# Binder Side Chains on an NTP Transferase Domain Protein

The target surface in these notes is mostly loops. It offers prolines and tyrosines for packing, a histidine and arginines for polar contacts, and a lysine-rich tail ending in greasy residues. It belongs to an NTP transferase domain-containing protein from Mycoplasmatota, and the sequence used may be one domain of it. The binder is a 91-residue minibinder. All structures and binding outcomes here are computed, not measured, so whether any design really binds is unknown.

Target sequence: MEVRAIILAAGKGTRMNTELPKCALRVIDKPMAEYVIDSLNAVNVDKIITVVGYKKEVLEEILVGKTQFAYQEEQLGTAHAVLMTEEFLKDYTGTTLIALGDMPMITSATYAKLIEHHALTKADLTVLTTDHPNPFGYGRIIRNQKGDIEKIVEDRFCTPDQKKITEINSSIYLVDNQKLFSSIYEINNNNSQKEYYLTDIVEIFNQKGYRVSGYLAEDYQEISGANDLVQLSEMENYLQTKIIKKHLLAGVAIHRPETVVIGCDAEIESGAIILPGSIIVGKSKIGKGAIIGPYAEINNSTVNSKAIVRYSRIKNSEISENKVIGPYVEIIENAVNKKKCLI

Starting binder sequence: MEKELEKIVKIAVEVLKKKAGETGKDFDEFYKAFKELAEEEYKKYNVKDEEGFLELLGDVIVDFYMVMGVLLTPDELEELLKKGVKIFKGE

The binder meets this surface with helix 3, helix 4 and the loop between them. In helix 3, the binder's E51 and D59 form salt bridges with the target's K338 and R310. L54 packs on P327, I61 on Y311 and M66 on H255, while Y65 hydrogen-bonds to H255 and packs on P276. In the loop, L71 sits among P276, P294 and Y295, and the backbones of G69 and L72 hydrogen-bond to R256 and Y311. In helix 4, P74 packs on Y295, L77 on Y311, L81 on Y328 and C341, and V85 on L342, while E78 packs on Y328 and pairs with K339.

Each step below is compared with the baseline, meaning the best design so far. Try to guess each outcome from the heading before reading on.

## Step 1: E55W, G58E and M66S

These three helix 3 substitutions together rank far lower than the baseline, which stays as it is. Before the change, the binder's E55 hydrogen-bonds through its backbone to the target's R310, G58 only grazes R310 and P327, and M66 packs on H255. Afterwards the model settles on no reliable docking, so there are no new contacts to compare. Serine is smaller and more polar than methionine, which may cost packing on H255, but the three effects cannot be separated.

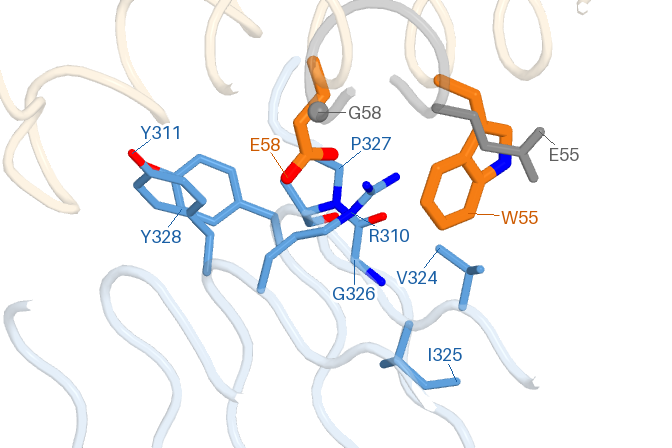
The binder substitutions E55W and G58E (orange; old side chains gray), laid onto the earlier design's pose, near target residues R310, Y311, V324, I325, G326, P327 and Y328 (blue). The close-ups each come from a single predicted structure, whose polar contacts are dashed; the discussion ignores those that don't recur across predictions.

## Step 2: P74E

This single substitution, at the start of helix 4, is predicted to bind far worse, and the baseline is kept. The binder's P74 packs on the target's Y295, and its backbone hydrogen-bonds to Y328. With E74 the predicted complex loses its defined arrangement. A likely reason is that a charged side chain is a poor substitute for a compact, nonpolar ring against a tyrosine.

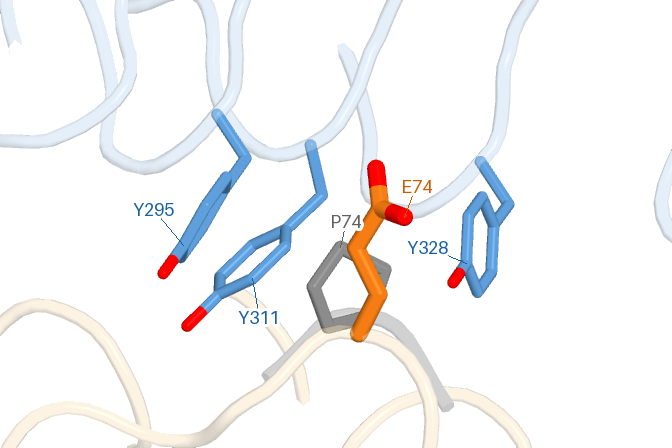
The binder substitution P74E near target residues Y295, Y311 and Y328.

## Step 3: E51Q, I61Y and E78K

The trio is computed to be strongly unfavorable and is not carried forward. In the baseline, E51 pairs with the target's K338, I61 packs on Y311, and E78 packs on Y328 while pairing with K339. The variant gives no dependable pose. Charge offers a plausible explanation: glutamine gives up the negative charge facing K338, and lysine at 78 would face another lysine. I61Y changes at the same time, so the blame cannot be divided.

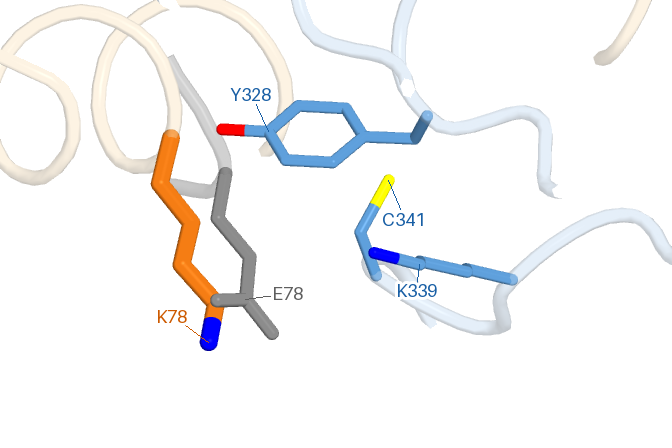
The binder substitution E78K near target residues Y328, K339 and C341.

## Step 4: L54K

Here the ranking hardly moves, and the baseline stays. L54, in helix 3, packs on the target's P327. K54 keeps that packing, and its side chain adds a hydrogen bond to the backbone of K339. Elsewhere V62 gains packing on P294, but E78 loses its salt bridge with K339. The gains and the loss may roughly cancel.

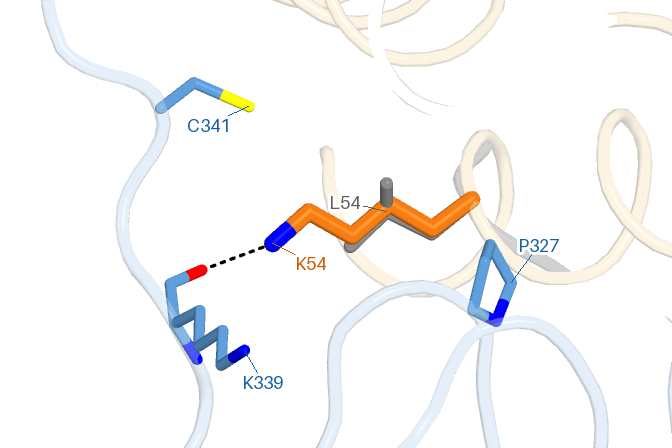
The binder substitution L54K near target residues P327, K339 and C341.

## Step 5: L54V

At the same position, valine ranks higher than leucine, so V54 enters the baseline. The smaller side chain still packs on the target's P327 and now also reaches L342 in the tail. The likely benefit is a compact, greasy side chain that touches two nonpolar residues at once.

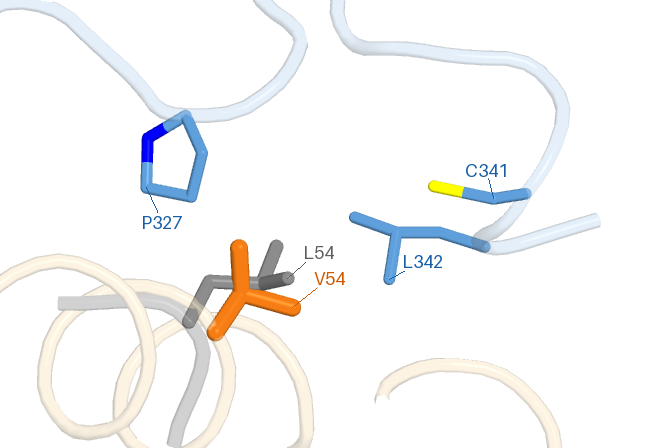
The binder substitution L54V near target residues P327, C341 and L342.

## Step 6: G58A

Adding one methyl group in helix 3 is predicted to bind far better, and A58 joins V54 in the baseline. G58 merely grazes the target's R310 and P327, whereas A58 packs on P327. Around it, V62 gains packing on P294, P74 gains Y311, and the backbone of E78 gains a hydrogen bond to Y328. I61 loses its packing on Y311, and L77 its packing on P327. Alanine also suits a helix better than glycine does, which may contribute as much as the new contact.

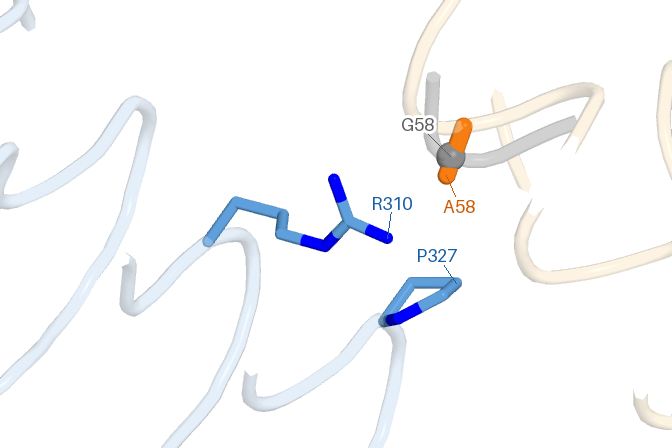
The binder substitution G58A near target residues R310 and P327.

## Step 7: E55F, L72M and T73N

This combination ranks far lower, leaving the baseline unchanged. Beforehand, the backbones of E55 and L72 hydrogen-bond to the target's R310 and Y311, while T73 lies only at the edge of Y295 and Y311. Afterwards no trustworthy pose emerges. The contacts alone do not show which substitution is responsible.

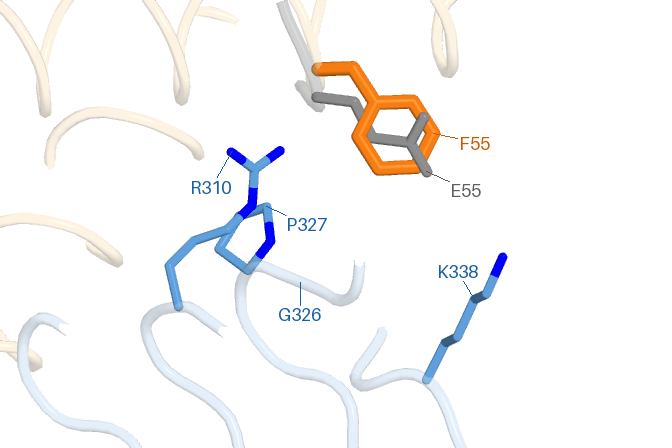
The binder substitution E55F, laid onto the earlier design's pose, near target residues R310, G326, P327 and K338.

## Step 8: T73N

Tested alone, asparagine in the loop is predicted to bind worse than threonine, so T73 stays. The contacts do not explain this: T73 has only slight contact with the target's Y295 and Y311, while N73 packs on Y295. A visible new contact does not guarantee a better ranking.

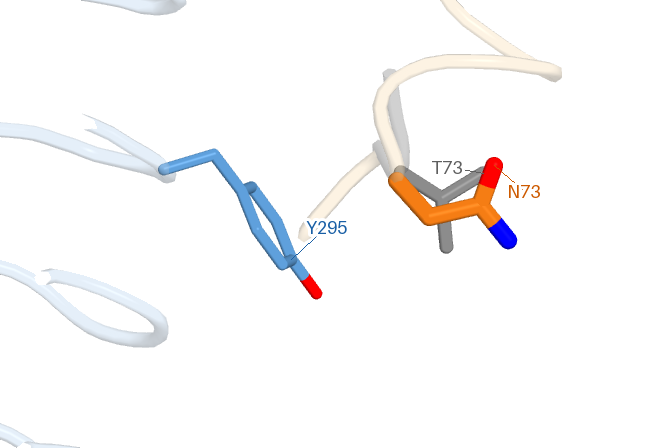
The binder substitution T73N near target residue Y295.

## Step 9: E55F

On its own, this substitution ranks about level with the baseline, which is kept. The backbone hydrogen bond from position 55 to the target's R310 survives, and the aromatic ring adds packing on V324. That extra nonpolar contact may simply be offset by the loss of glutamate's charge. Phenylalanine at 55 therefore does not, by itself, account for the collapse in step 7.

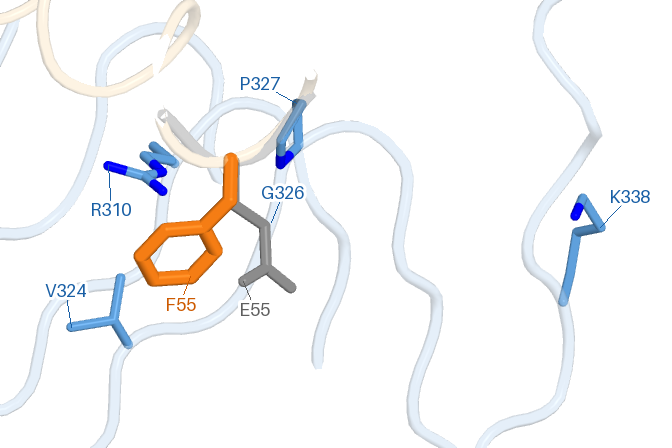
The binder substitution E55F near target residues R310, V324, G326, P327 and K338.

## Step 10: I61S

Serine at position 61 is computed to be strongly unfavorable, and I61 remains. In the current baseline, I61 makes only marginal contact with the target's Y311; S61 has no stable contact with the target at all. Replacing a greasy side chain with a small polar one plausibly hurts here, though so slight a contact does not explain so large a drop.

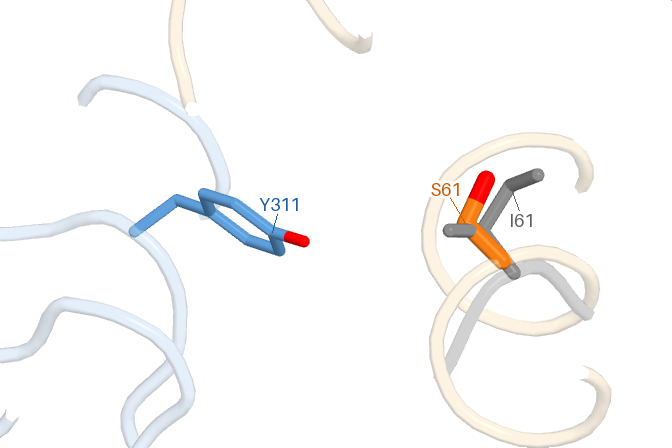
The binder substitution I61S near target residue Y311.

## Step 11: D59E, L72I and E78D

These conservative-looking substitutions together rank lower, and none is adopted. E59 keeps the salt bridge with the target's R310 and packs on it too, and I72 keeps its backbone hydrogen bond to Y311. D78 keeps the backbone hydrogen bond to Y328 but loses the salt bridge with K339, perhaps because aspartate is shorter. Elsewhere, E50 gains a side-chain hydrogen bond to the backbone of C341, A58 packs on R310 and I61 on Y311, while P74 loses Y311. The contacts are too mixed to single out a cause.

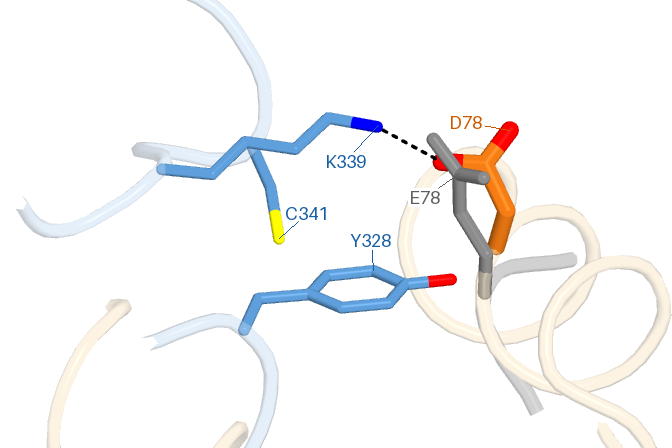
The binder substitution E78D near target residues Y328, K339 and C341.

## Step 12: I11V, E55F and L81A

This set is predicted to bind better, so V11, F55 and A81 join V54 and A58 in the baseline. Position 11, in helix 1, has no steady target contact before or after. F55 again keeps its backbone bond to the target's R310 and packs on V324. L81 packs on Y328, whereas A81 only brushes L342, and E78 loses its salt bridge with K339. Since E55F alone leaves the ranking level, the gain may come from another member or from the combination; the contacts do not say which.

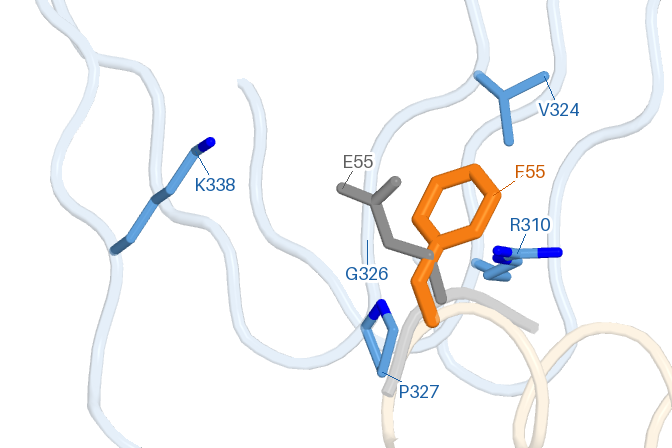
The binder substitution E55F near target residues R310, V324, G326, P327 and K338.

## Step 13: E50R, E51V and L77N

Together these rank far lower, and the baseline holds. E50 packs on the target's L342, E51 pairs with K338, and L77 packs on Y311 and Y328. No clear binding pose remains after the change. The set removes negative charge near a lysine-rich tail and puts a polar side chain where leucine meets two tyrosines. Either could matter, but this step cannot separate them.

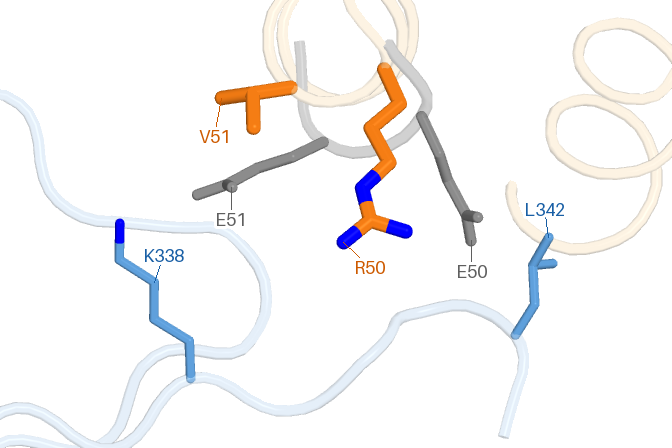
The binder substitutions E50R and E51V, laid onto the earlier design's pose, near target residues K338 and L342.

## Step 14: E50K

This lone charge reversal is predicted to bind far worse, so E50 stays. Glutamate packs on the target's L342, but K50 has only faint contact with L342 and I343. F55 also loses its backbone hydrogen bond to R310, and K82 its packing on L342. A likely reason is that another positive charge is unwelcome beside the target's lysine-rich tail.

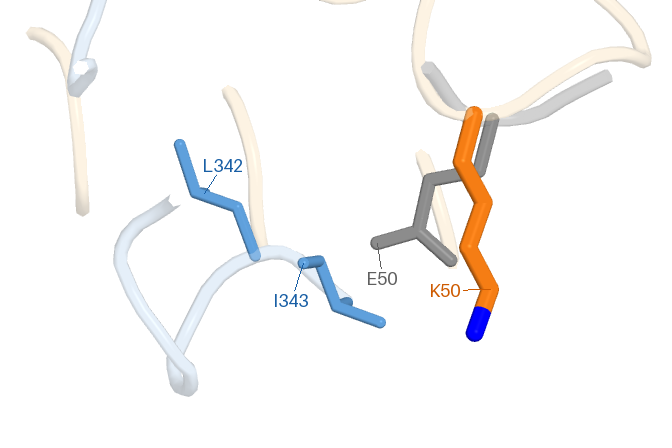
The binder substitution E50K near target residues L342 and I343.

## Step 15: E78S, A81S and V85S

Three serines in helix 4 are computed to be strongly unfavorable, and the baseline is retained. S78 keeps its backbone bond to the target's Y328 and adds a side-chain hydrogen bond to the backbone of C341. S81 gains packing on C341, and L77 gains P327. V85, however, packs on L342, while S85 scarcely meets it. Lost greasy contact at 85 may contribute, but the three changes remain entangled.

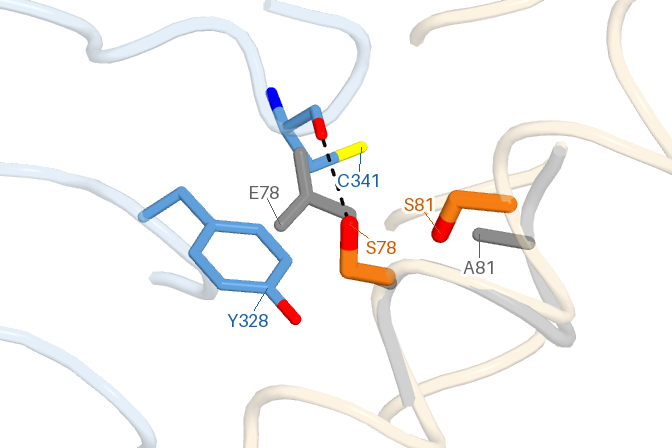
The binder substitutions E78S and A81S near target residues Y328 and C341.

## Step 16: D59A

Alanine at position 59 ranks far lower, so D59 is kept. The aspartate forms a salt bridge with the target's R310; with A59, no well-defined complex is predicted. Alanine has no charge to offer the arginine, which is the simplest explanation.

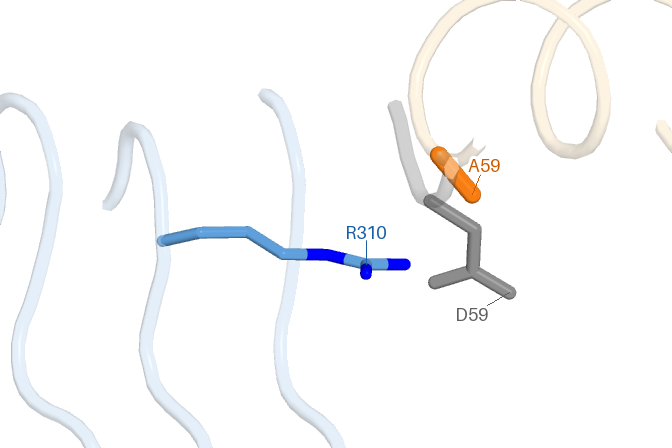
The binder substitution D59A, laid onto the earlier design's pose, near target residue R310.

## The best design

The best design is the baseline from step 12, carrying I11V, L54V, E55F, G58A and L81A. It ranks far higher than the starting design, and its interface is predicted with confidence.

Final binder sequence: MEKELEKIVKVAVEVLKKKAGETGKDFDEFYKAFKELAEEEYKKYNVKDEEGFVFLLADVIVDFYMVMGVLLTPDELEELAKKGVKIFKGE

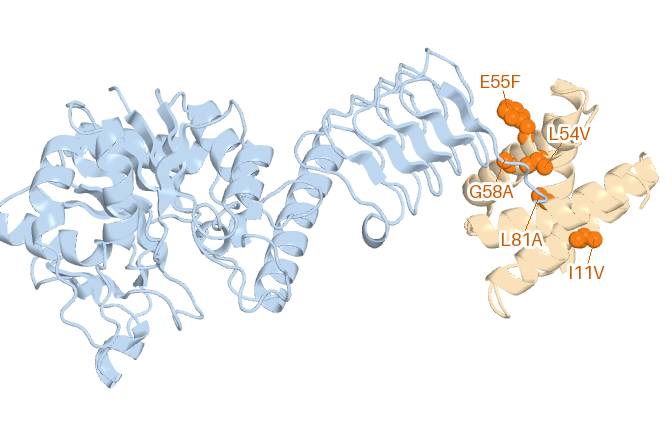
The whole final complex, with the target in pale blue, the binder in pale orange, and the side chains that differ from the start as orange spheres.

## What this target wants from a binder

The predictions favor negative charge on helix 3 where the target is positive. D59 opposite R310 has the clearest support, since alanine there ranks far lower. Glutamate at 50 is favored over lysine near the tail. E51, facing K338, looks useful too, but it is tested only alongside other changes.

Beside P327, they favor small, nonpolar side chains: valine over leucine or lysine at 54, and alanine over glycine at 58. Position 55 tolerates phenylalanine, with no clear gain from it alone. Position 61 favors isoleucine over serine, even though its contact is slight.

At the start of helix 4, proline is favored over glutamate at 74 against Y295, and threonine over asparagine at 73. L77 and V85 supply greasy contacts to the tyrosines and L342, but polar replacements there are tested only in groups. Y65, G69 and L71 also contact the target in the final model, though no step tests them.

What to avoid, on these predictions, is added positive charge near the lysine-rich tail, loss of the charge facing R310, and a charged side chain in place of P74. The salt bridge from E78 to K339 seems dispensable, since the step 12 design ranks higher without it.